# Tuning a nanobody against a DUF427 domain-containing protein

The surface this nanobody covers on its target, a DUF427 domain-containing protein, combines strands bearing aromatic side chains with loops that present proline, tyrosine and aspartate. The binder meets it with its three complementarity-determining regions (CDRs) and part of its framework.

Target sequence: MKEFEAMTDRPIKRPGPDHPITIEPNPARILVTVAGRVVADTRAALTLREASYPPVQYIPRKDVDMSLLERTDQSTYCPYKGDCAYYSLPLGGDCCVNAVWTYEAPFAPVAAIENHLAFYPDRVEVAEEKAVR

Starting binder: QVQLVETGGGLVQPGGSLRLSCTASGFTLDNYYTYWVRQAPGKGLEWLSGIFSKRGTKSYARSVKGRFTISRDNAKNTLYLQMNSLQPDDTAVYFCVKISSLHPDEDFEDYWGQGTQVTVSS

Co-folded model of the target and the binder:
């Protein structure tokens, strides 16, 4: 094996009391719009809470209009969640480049967010309507 | 030199109200993601409410929705948390936080105030 292994030393960490991660169903309706178009509409989002960060709504891929999204070559790495991939929303112009992220192969503690997308709420309109019967 | 200073904490009876203020210097509140977090005795940090810079959209944790109202005054560069119907389990240190990104995998920098104590007790 060549020296390429040393170039990819990426730590793997497990959630715990000093960096908690929880994932819970969100029964509210989550509606994502860009430039007046509905990009996502779901009642099956997952709320991921991580440390003291703002909560993130992970939307099932099946509830996203993927025809409005373009996958990019941007990627990042989270030692708790895995490799992160990105999409742009061309309808939104420059502010919506890489405005959507996903973990295509999330680590086991957060496996539930597989096949879910998250949106930057300051780049697209993300509305949460309470669950009413 | 980014600074956040919280004020407005104190002792209040159950059912009472407090308004917390967070005055920012070294940056402009409407250009960044800012939010309130609290830490109750013996508990972890709990995100409460935030205002997103670009759209001014407000978001609330379910535990405080309907009781707490976040707002900001751009002229005073100050973030507010109006807390109504306070109960003993709202007792905590309350912090104002500024972050550069809502995605923790990016180059993430956060700045915290010193915190202000809120105590709800009869």
């Amino acid at each position: 094996m060549k020296e390429f292994e040393a170039m990819t030393d990426r730590p793997i960490k497990r959630p715990g009391p000093d960096h908690p991660i929880t994932i819970e169903p969100n029964p509210a309706r989550i509606l994502v719009t860009v430039a007046g178009r509905v990009v996502a509409d779901t009642r099956a989002a997952l709320t991921l809470r991580e440390a003291s960060y703002p909560p993130v709504q992970y939307i099932p891929r099946k509830d996203v209009d993927m025809s409005l999204l373009e996958r990019t070559d941007q990627s990042t790495y989270c030692p708790y969640k895995g490799d992160c991939a990105y999409y742009s929303l061309p309808l939104g112009g420059d502010c919506c480049v890489n405005a959507v992220w996903t973990y295509e192969a999330p680590f086991a503690p957060v496996a539930a967010i597989e096949n879910h997308l998250a949106f930057y709420p300051d780049r697209v309109e993300v509305a949460e309507e309470k669950a009413v019967r | 030199q980014v600074q956040l200073v919280e004020t407005g904490g104190g002792l209040v009876q159950p059912g009472g109200s407090l308004r917390l203020s967070c005055t920012a210097s070294g940056f402009t509140l409407d250009n960044y993601y800012t939010y309130w977090v609290r830490q109750a005795p013996g508990k972890g940090l709990e995100w409460l409410s935030g205002i997103f810079s670009k759209r001014g959209t407000k978001s609330y944790a379910r535990s405080v929705k309907g009781r707490f109202t976040i707002s900001r005054d751009n002229a005073k560069n100050t973030l507010y948390l109006q807390m109504n119907s306070l109960q003993p389990d709202d007792t905590a240190v309350y912090f104002c936080v500024k972050i550069s990104s809502l995605h923790p995998d990016e180059d993430f920098e956060d700045y915290w105030g010193q915190g202000t104590q809120v105590t709800v007790s009869s």

All structures and outcomes here are computed, and none has been checked by experiment. Residues are numbered sequentially along each chain, without an antibody numbering scheme. Each round modifies the running best, initially the starting binder, and is compared with it.

## Round 1

What happens when the binder takes Ser53→Thr and Arg55→Thr in CDR2?

The pair is predicted to weaken binding and is dropped. Binder Ser53 only grazes target Asp122, while Arg55 lightly brushes the target stretch from Pro121 to Glu125. The variant cannot be placed reliably, so lost reach or charge is only a possible explanation.

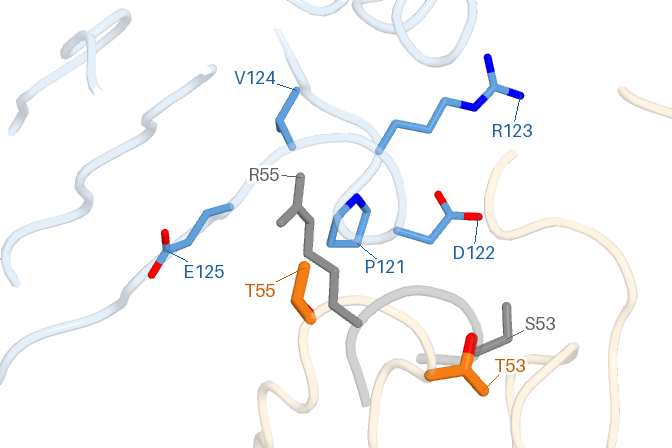
Ser53→Thr and Arg55→Thr beside target Pro121 through Glu125, with old side chains in gray, new ones in orange and target residues in blue. Dashes in these pictures mark polar contacts in a single prediction; some don't hold up in repeat predictions, and the text doesn't count them.

## Round 2

How do Phe52→Tyr in CDR2 and His103→Phe in CDR3 fare together?

Predicted binding is essentially unchanged, and the running best stays. Binder Tyr52 keeps target Pro121 and adds Asp122. Binder Phe103 loses histidine's hydrogen bond to target Tyr86 but still lies against Trp101 and reaches Pro54 and Val56. The pose shifts, and binder Asp105 loses its contacts with target Cys78 and Tyr103, so gains and losses may cancel.

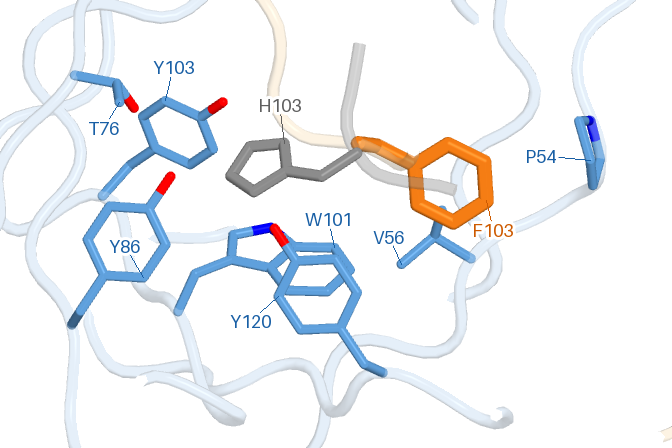
His103→Phe among target Pro54, Val56, Tyr86, Trp101 and Tyr120.

## Round 3

What does Tyr33→Lys do in CDR1?

It is predicted to destabilize the complex severely and is discarded. Binder Tyr33 rests against target Asp122 and hydrogen-bonds to it. Lysine could in principle pair with that acid, yet no dependable pose emerges, suggesting that a flexible cation cannot replace the ring and its hydroxyl.

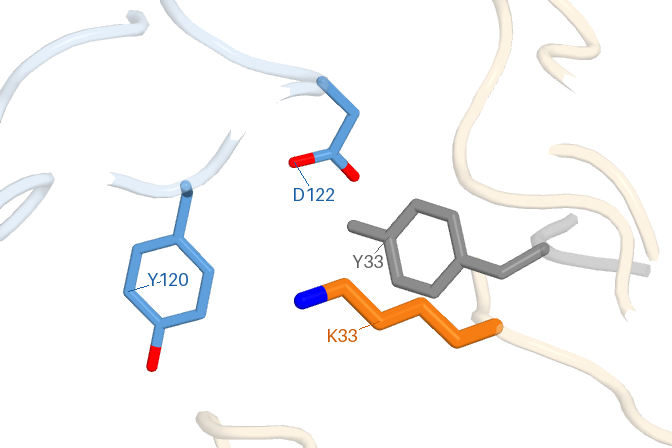
Tyr33→Lys near target Tyr120 and Asp122.

## Round 4

What follows from Leu102→Ile and Asp110→Glu, both in CDR3?

This variant far outperforms the running best in silico and takes its place. Binder Ile102 retains leucine's contacts with target Pro54 and Pro121 and adds Trp101. Binder Asp110 has no steady partner, whereas the longer glutamate just reaches target Tyr53.

Elsewhere, binder Val37 meets target Ser52, while binder Tyr35 and Arg62 lose hydrogen bonds. Better nonpolar packing may outweigh those losses, but neither replacement can be credited alone.

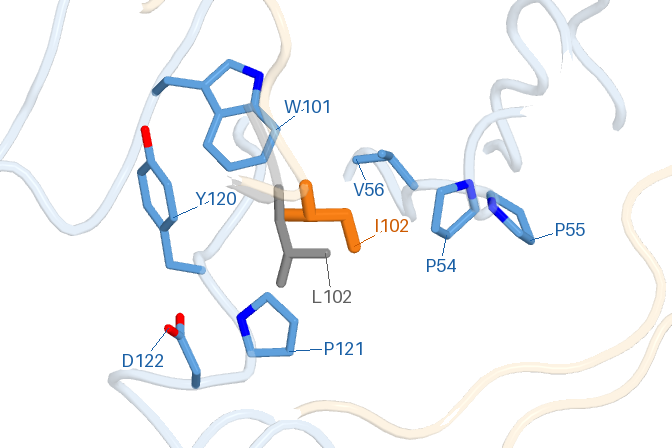
Leu102→Ile among target Pro54, Trp101, Tyr120 and Pro121.

## Round 5

How does the binder respond to Tyr33→Arg in CDR1 with Arg55→Gln in CDR2?

Binding is predicted to weaken sharply, so neither is kept. In the running best, Tyr33 holds target Asp122, and Arg55 hydrogen-bonds to the backbone of target Pro121 while touching Glu125. The variant's placement is uncertain. The result echoes lysine at position 33, although the glutamine may share the blame.

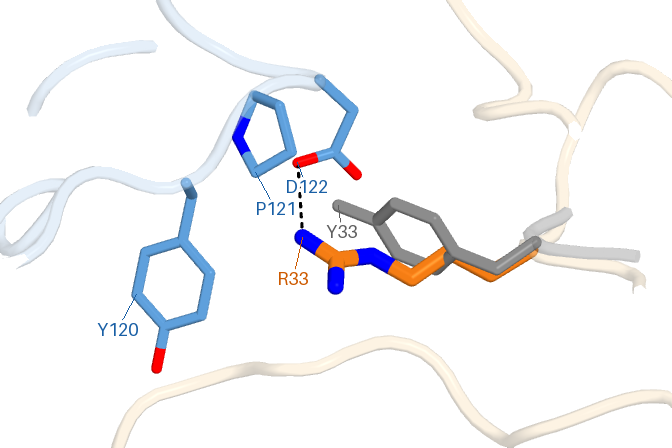
Tyr33→Arg beside target Tyr120, Pro121 and Asp122.

## Round 6

What is the effect of Ile102→Pro in CDR3?

Proline is predicted to stabilize the complex and is carried forward. It gives up target Pro54, keeps Trp101 and Pro121, and adds Tyr120. Proline often sits well against aromatic faces, and its constrained backbone may also help organize the loop.

Nearby, binder His103 gains a hydrogen bond to target Tyr103, binder Glu110 gains one to target Tyr53, and binder Pro104 meets target Glu50. The binder's Ile99 and His103 give up some packing.

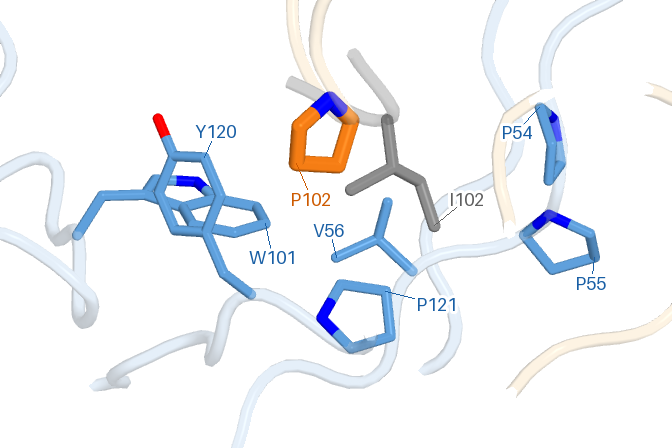
Ile102→Pro among target Pro54, Trp101, Tyr120 and Pro121.

## Round 7

Where does Ser101→Asp, also in CDR3, leave the design?

The two designs are about level in silico, so serine stays. Binder Ser101 only skims target Tyr120, while aspartate leans on it and forms a hydrogen bond. Binder Tyr35 and Arg55 also gain hydrogen bonds. The contacts do not explain the tie, though the cost of stripping water from a carboxylate could offset them.

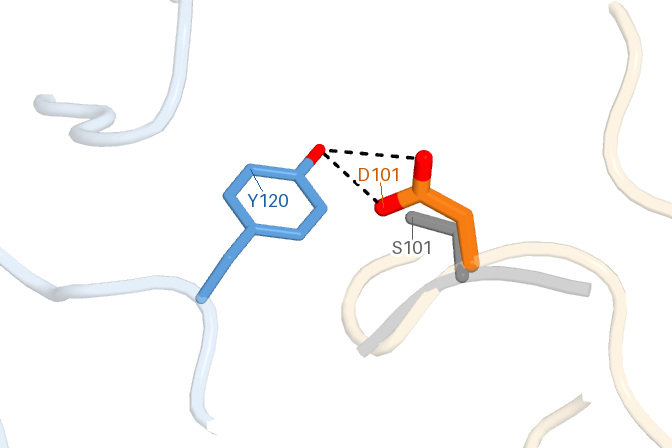
Ser101→Asp next to target Tyr120.

## Round 8

What comes of pairing Tyr32→Val in CDR1 with His103→Leu in CDR3?

The pair greatly underperforms in silico and is set aside. Binder Tyr32 touches target Pro54 and Pro121 and hydrogen-bonds to the Pro55 backbone, whereas valine makes no lasting contact. Binder Leu103 touches target Tyr53 in place of histidine's partners, Trp101 and Tyr103. The pose moves, and binder Pro102 also leaves target Trp101. Losing either ring could be responsible.

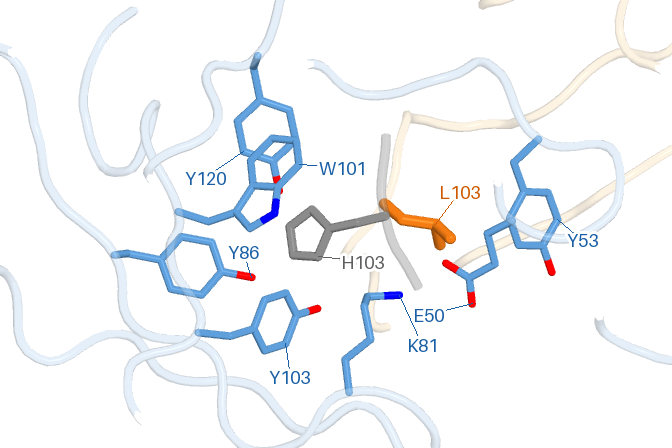
His103→Leu with target Tyr53, Tyr86, Trp101 and Tyr103.

## Round 9

How do Tyr35→Met in CDR1 and Ile99→Met in CDR3 affect the complex?

They are predicted to destabilize it markedly and are not kept. Binder Tyr35 covers target Tyr53 and Pro54, but methionine retains only Pro54. Binder Met99 keeps isoleucine's contact with target Tyr53 and adds Pro54. As the pose shifts, binder Pro102 loses target Trp101, and binder Glu110 loses its hydrogen bond to target Tyr53. Flexible side chains may support this arrangement poorly.

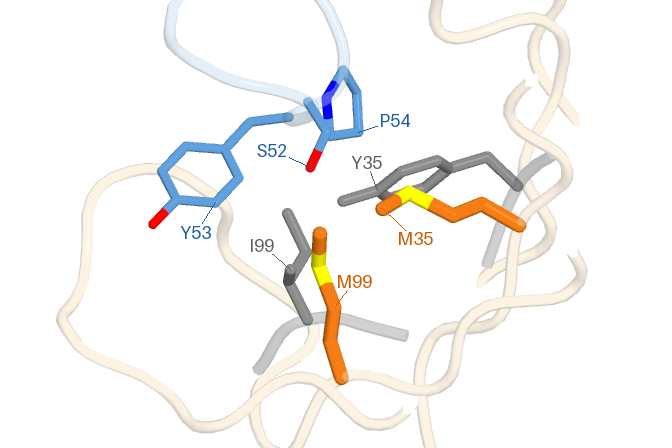
Tyr35→Met and Ile99→Met beside target Ser52, Tyr53 and Pro54.

## Round 10

What if Ile99→Met comes with Ser101→Asn in CDR3?

Predicted binding weakens greatly, leaving the running best in place. Binder Met99 again adds target Pro54 to Tyr53, and Asn101, like serine, scarcely reaches target Tyr120. The hydrogen bond from binder Glu110 to target Tyr53 disappears again. This casts suspicion on the shared methionine, although it is not tested alone.

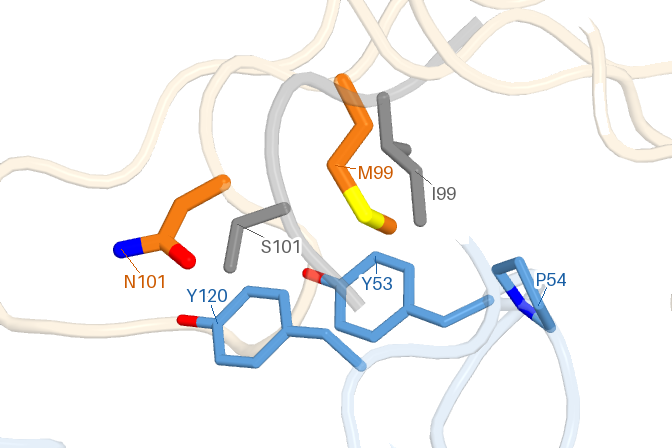
Ile99→Met and Ser101→Asn near target Tyr53, Pro54 and Tyr120.

## Round 11

What results from Phe52→Tyr in CDR2 alongside His103→Ser in CDR3?

In silico, the variant underperforms by a wide margin and is dropped. Beforehand, binder Phe52 grazes target Pro121, and binder His103 engages target Trp101 and Tyr103. No trustworthy pose shows what replaces these contacts. Since binder Tyr52 is tolerated with Phe103 in round 2, the small serine is the likelier cause.

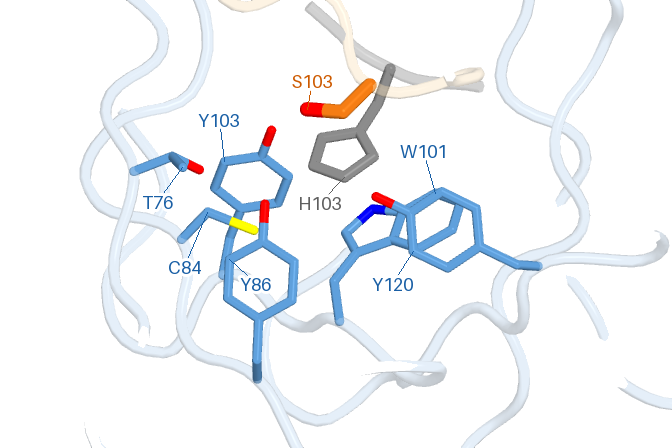
His103→Ser among target Cys84, Tyr86, Trp101 and Tyr103.

## Round 12

How does the design fare with Phe52→Leu in CDR2 and Pro102→Ala in CDR3?

The complex is predicted to be much less stable, so both are rejected. Binder Leu52 rests more fully on target Pro121 than phenylalanine does. Binder Ala102, however, keeps target Pro121 while losing Trp101 and Tyr120. Binder Ile99 and His103 regain packing, but Pro104 leaves target Glu50. Removing the proline ring is a plausible cause, with leucine's part unresolved.

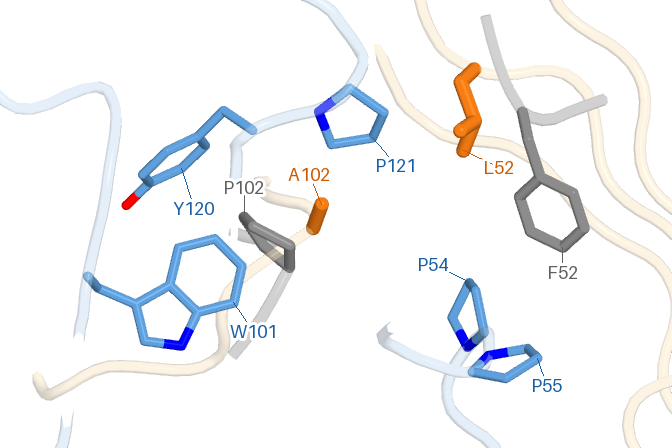
Pro102→Ala and Phe52→Leu near target Pro54, Trp101, Tyr120 and Pro121.

## Round 13

What happens with Phe52→Tyr in CDR2 and Asp105→Tyr in CDR3?

The pair is predicted to strengthen binding, giving a new running best. Binder Tyr52 settles against target Pro54 and Pro121, where phenylalanine only brushes Pro121. Binder position 105 touches target Thr76 before and after, so its contacts reveal little.

Binder Ser53 gains a hydrogen bond to target Asp122, and binder Tyr35 one to target Ser52, while binder Arg55 loses packing against target Glu125. A closer CDR2 fit may explain the gain, but the replacements' contributions cannot be separated.

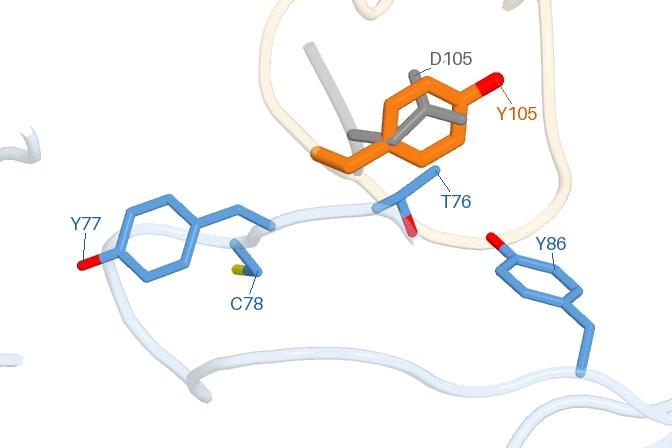
Asp105→Tyr beside target Thr76, Tyr77, Cys78 and Tyr86.

## Round 14

What do the adjacent CDR3 replacements His103→Met and Pro104→Leu do?

They are predicted to destabilize the complex substantially and are discarded. In the running best, His103 lies against target Cys84 and Trp101 and hydrogen-bonds to target Tyr86 and Tyr103. Binder Pro104 meets target Glu50 and Tyr53. The variant has no reliable pose, but lost hydrogen bonding and a looser loop are reasonable guesses.

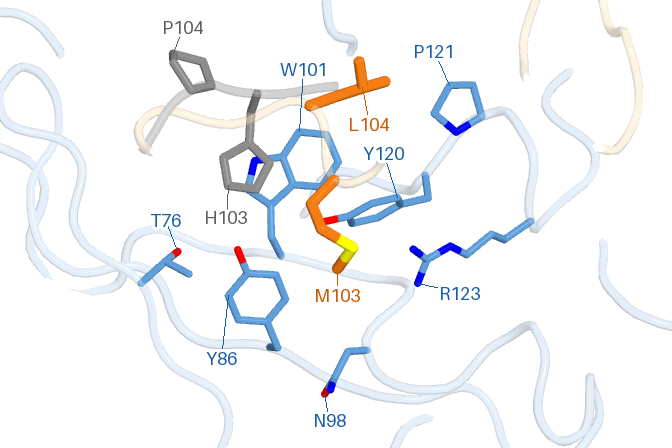
His103→Met and Pro104→Leu, laid onto the running best's pose, near target Thr76, Tyr86, Trp101 and Tyr120.

## Round 15

How does Arg55→Asn in CDR2 compare?

It is predicted to weaken binding greatly, so arginine stays. Binder Arg55 hydrogen-bonds to the backbone of target Asp122 and Val124 and forms a salt bridge with Glu125. The shorter, neutral asparagine keeps only the bond to Asp122.

The pose shifts, bringing binder Tyr52 and Thr57 against target Asp122, while binder Tyr33 trades target Pro121 and Asp122 for Pro54. Arginine's reach and charge therefore seem to help position its neighbors too.

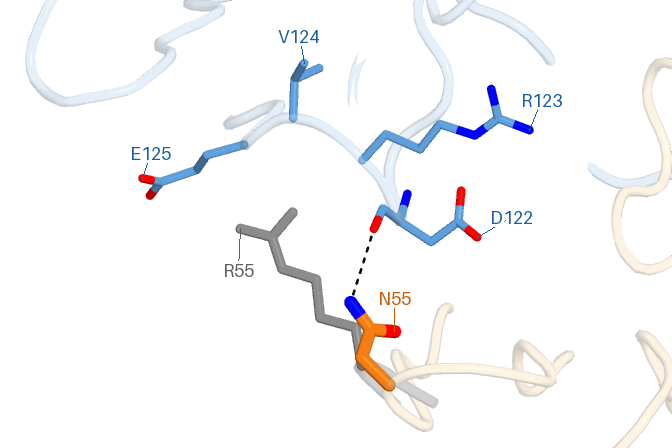
Arg55→Asn alongside target Asp122, Arg123, Val124 and Glu125.

## What the target wants from a binder

The overall best design comes from round 13 and far outperforms the start in silico. It carries Phe52→Tyr, Leu102→Pro, Asp105→Tyr and Asp110→Glu.

Final binder: QVQLVETGGGLVQPGGSLRLSCTASGFTLDNYYTYWVRQAPGKGLEWLSGIYSKRGTKSYARSVKGRFTISRDNAKNTLYLQMNSLQPDDTAVYFCVKISSPHPYEDFEEYWGQGTQVTVSS

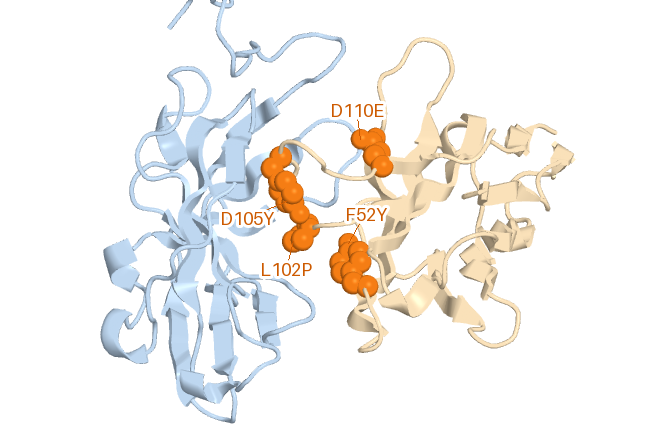
The whole final complex, with the target in pale blue, the binder in pale orange and side chains that differ from the start as orange spheres.

Along target Pro121 to Glu125, the predictions favor tyrosine at binder position 33 and a long, positive arginine at 55, supported by binder Tyr52 and Ser53. Around target Trp101, they favor proline at binder position 102 and a ring at 103. Histidine there also hydrogen-bonds to target tyrosines, though phenylalanine is tolerated in one pairing. Binder Pro104 and Tyr105 extend this contact, but neither is tested alone.

Around target Ser52 to Pro55, the favored design packs Tyr35, Ile99 and Phe108 together with framework Leu45, Trp47 and Trp112, while its Glu110 reaches far enough to hydrogen-bond to target Tyr53.

The predictions argue against cations at binder position 33 and shorter, neutral residues at 55. Paired replacements also caution against valine at 32, methionine at 35 or 99, alanine at 102, nonaromatic residues at 103 and leucine at 104. An added hydrogen bond, as at 101, need not improve predicted binding.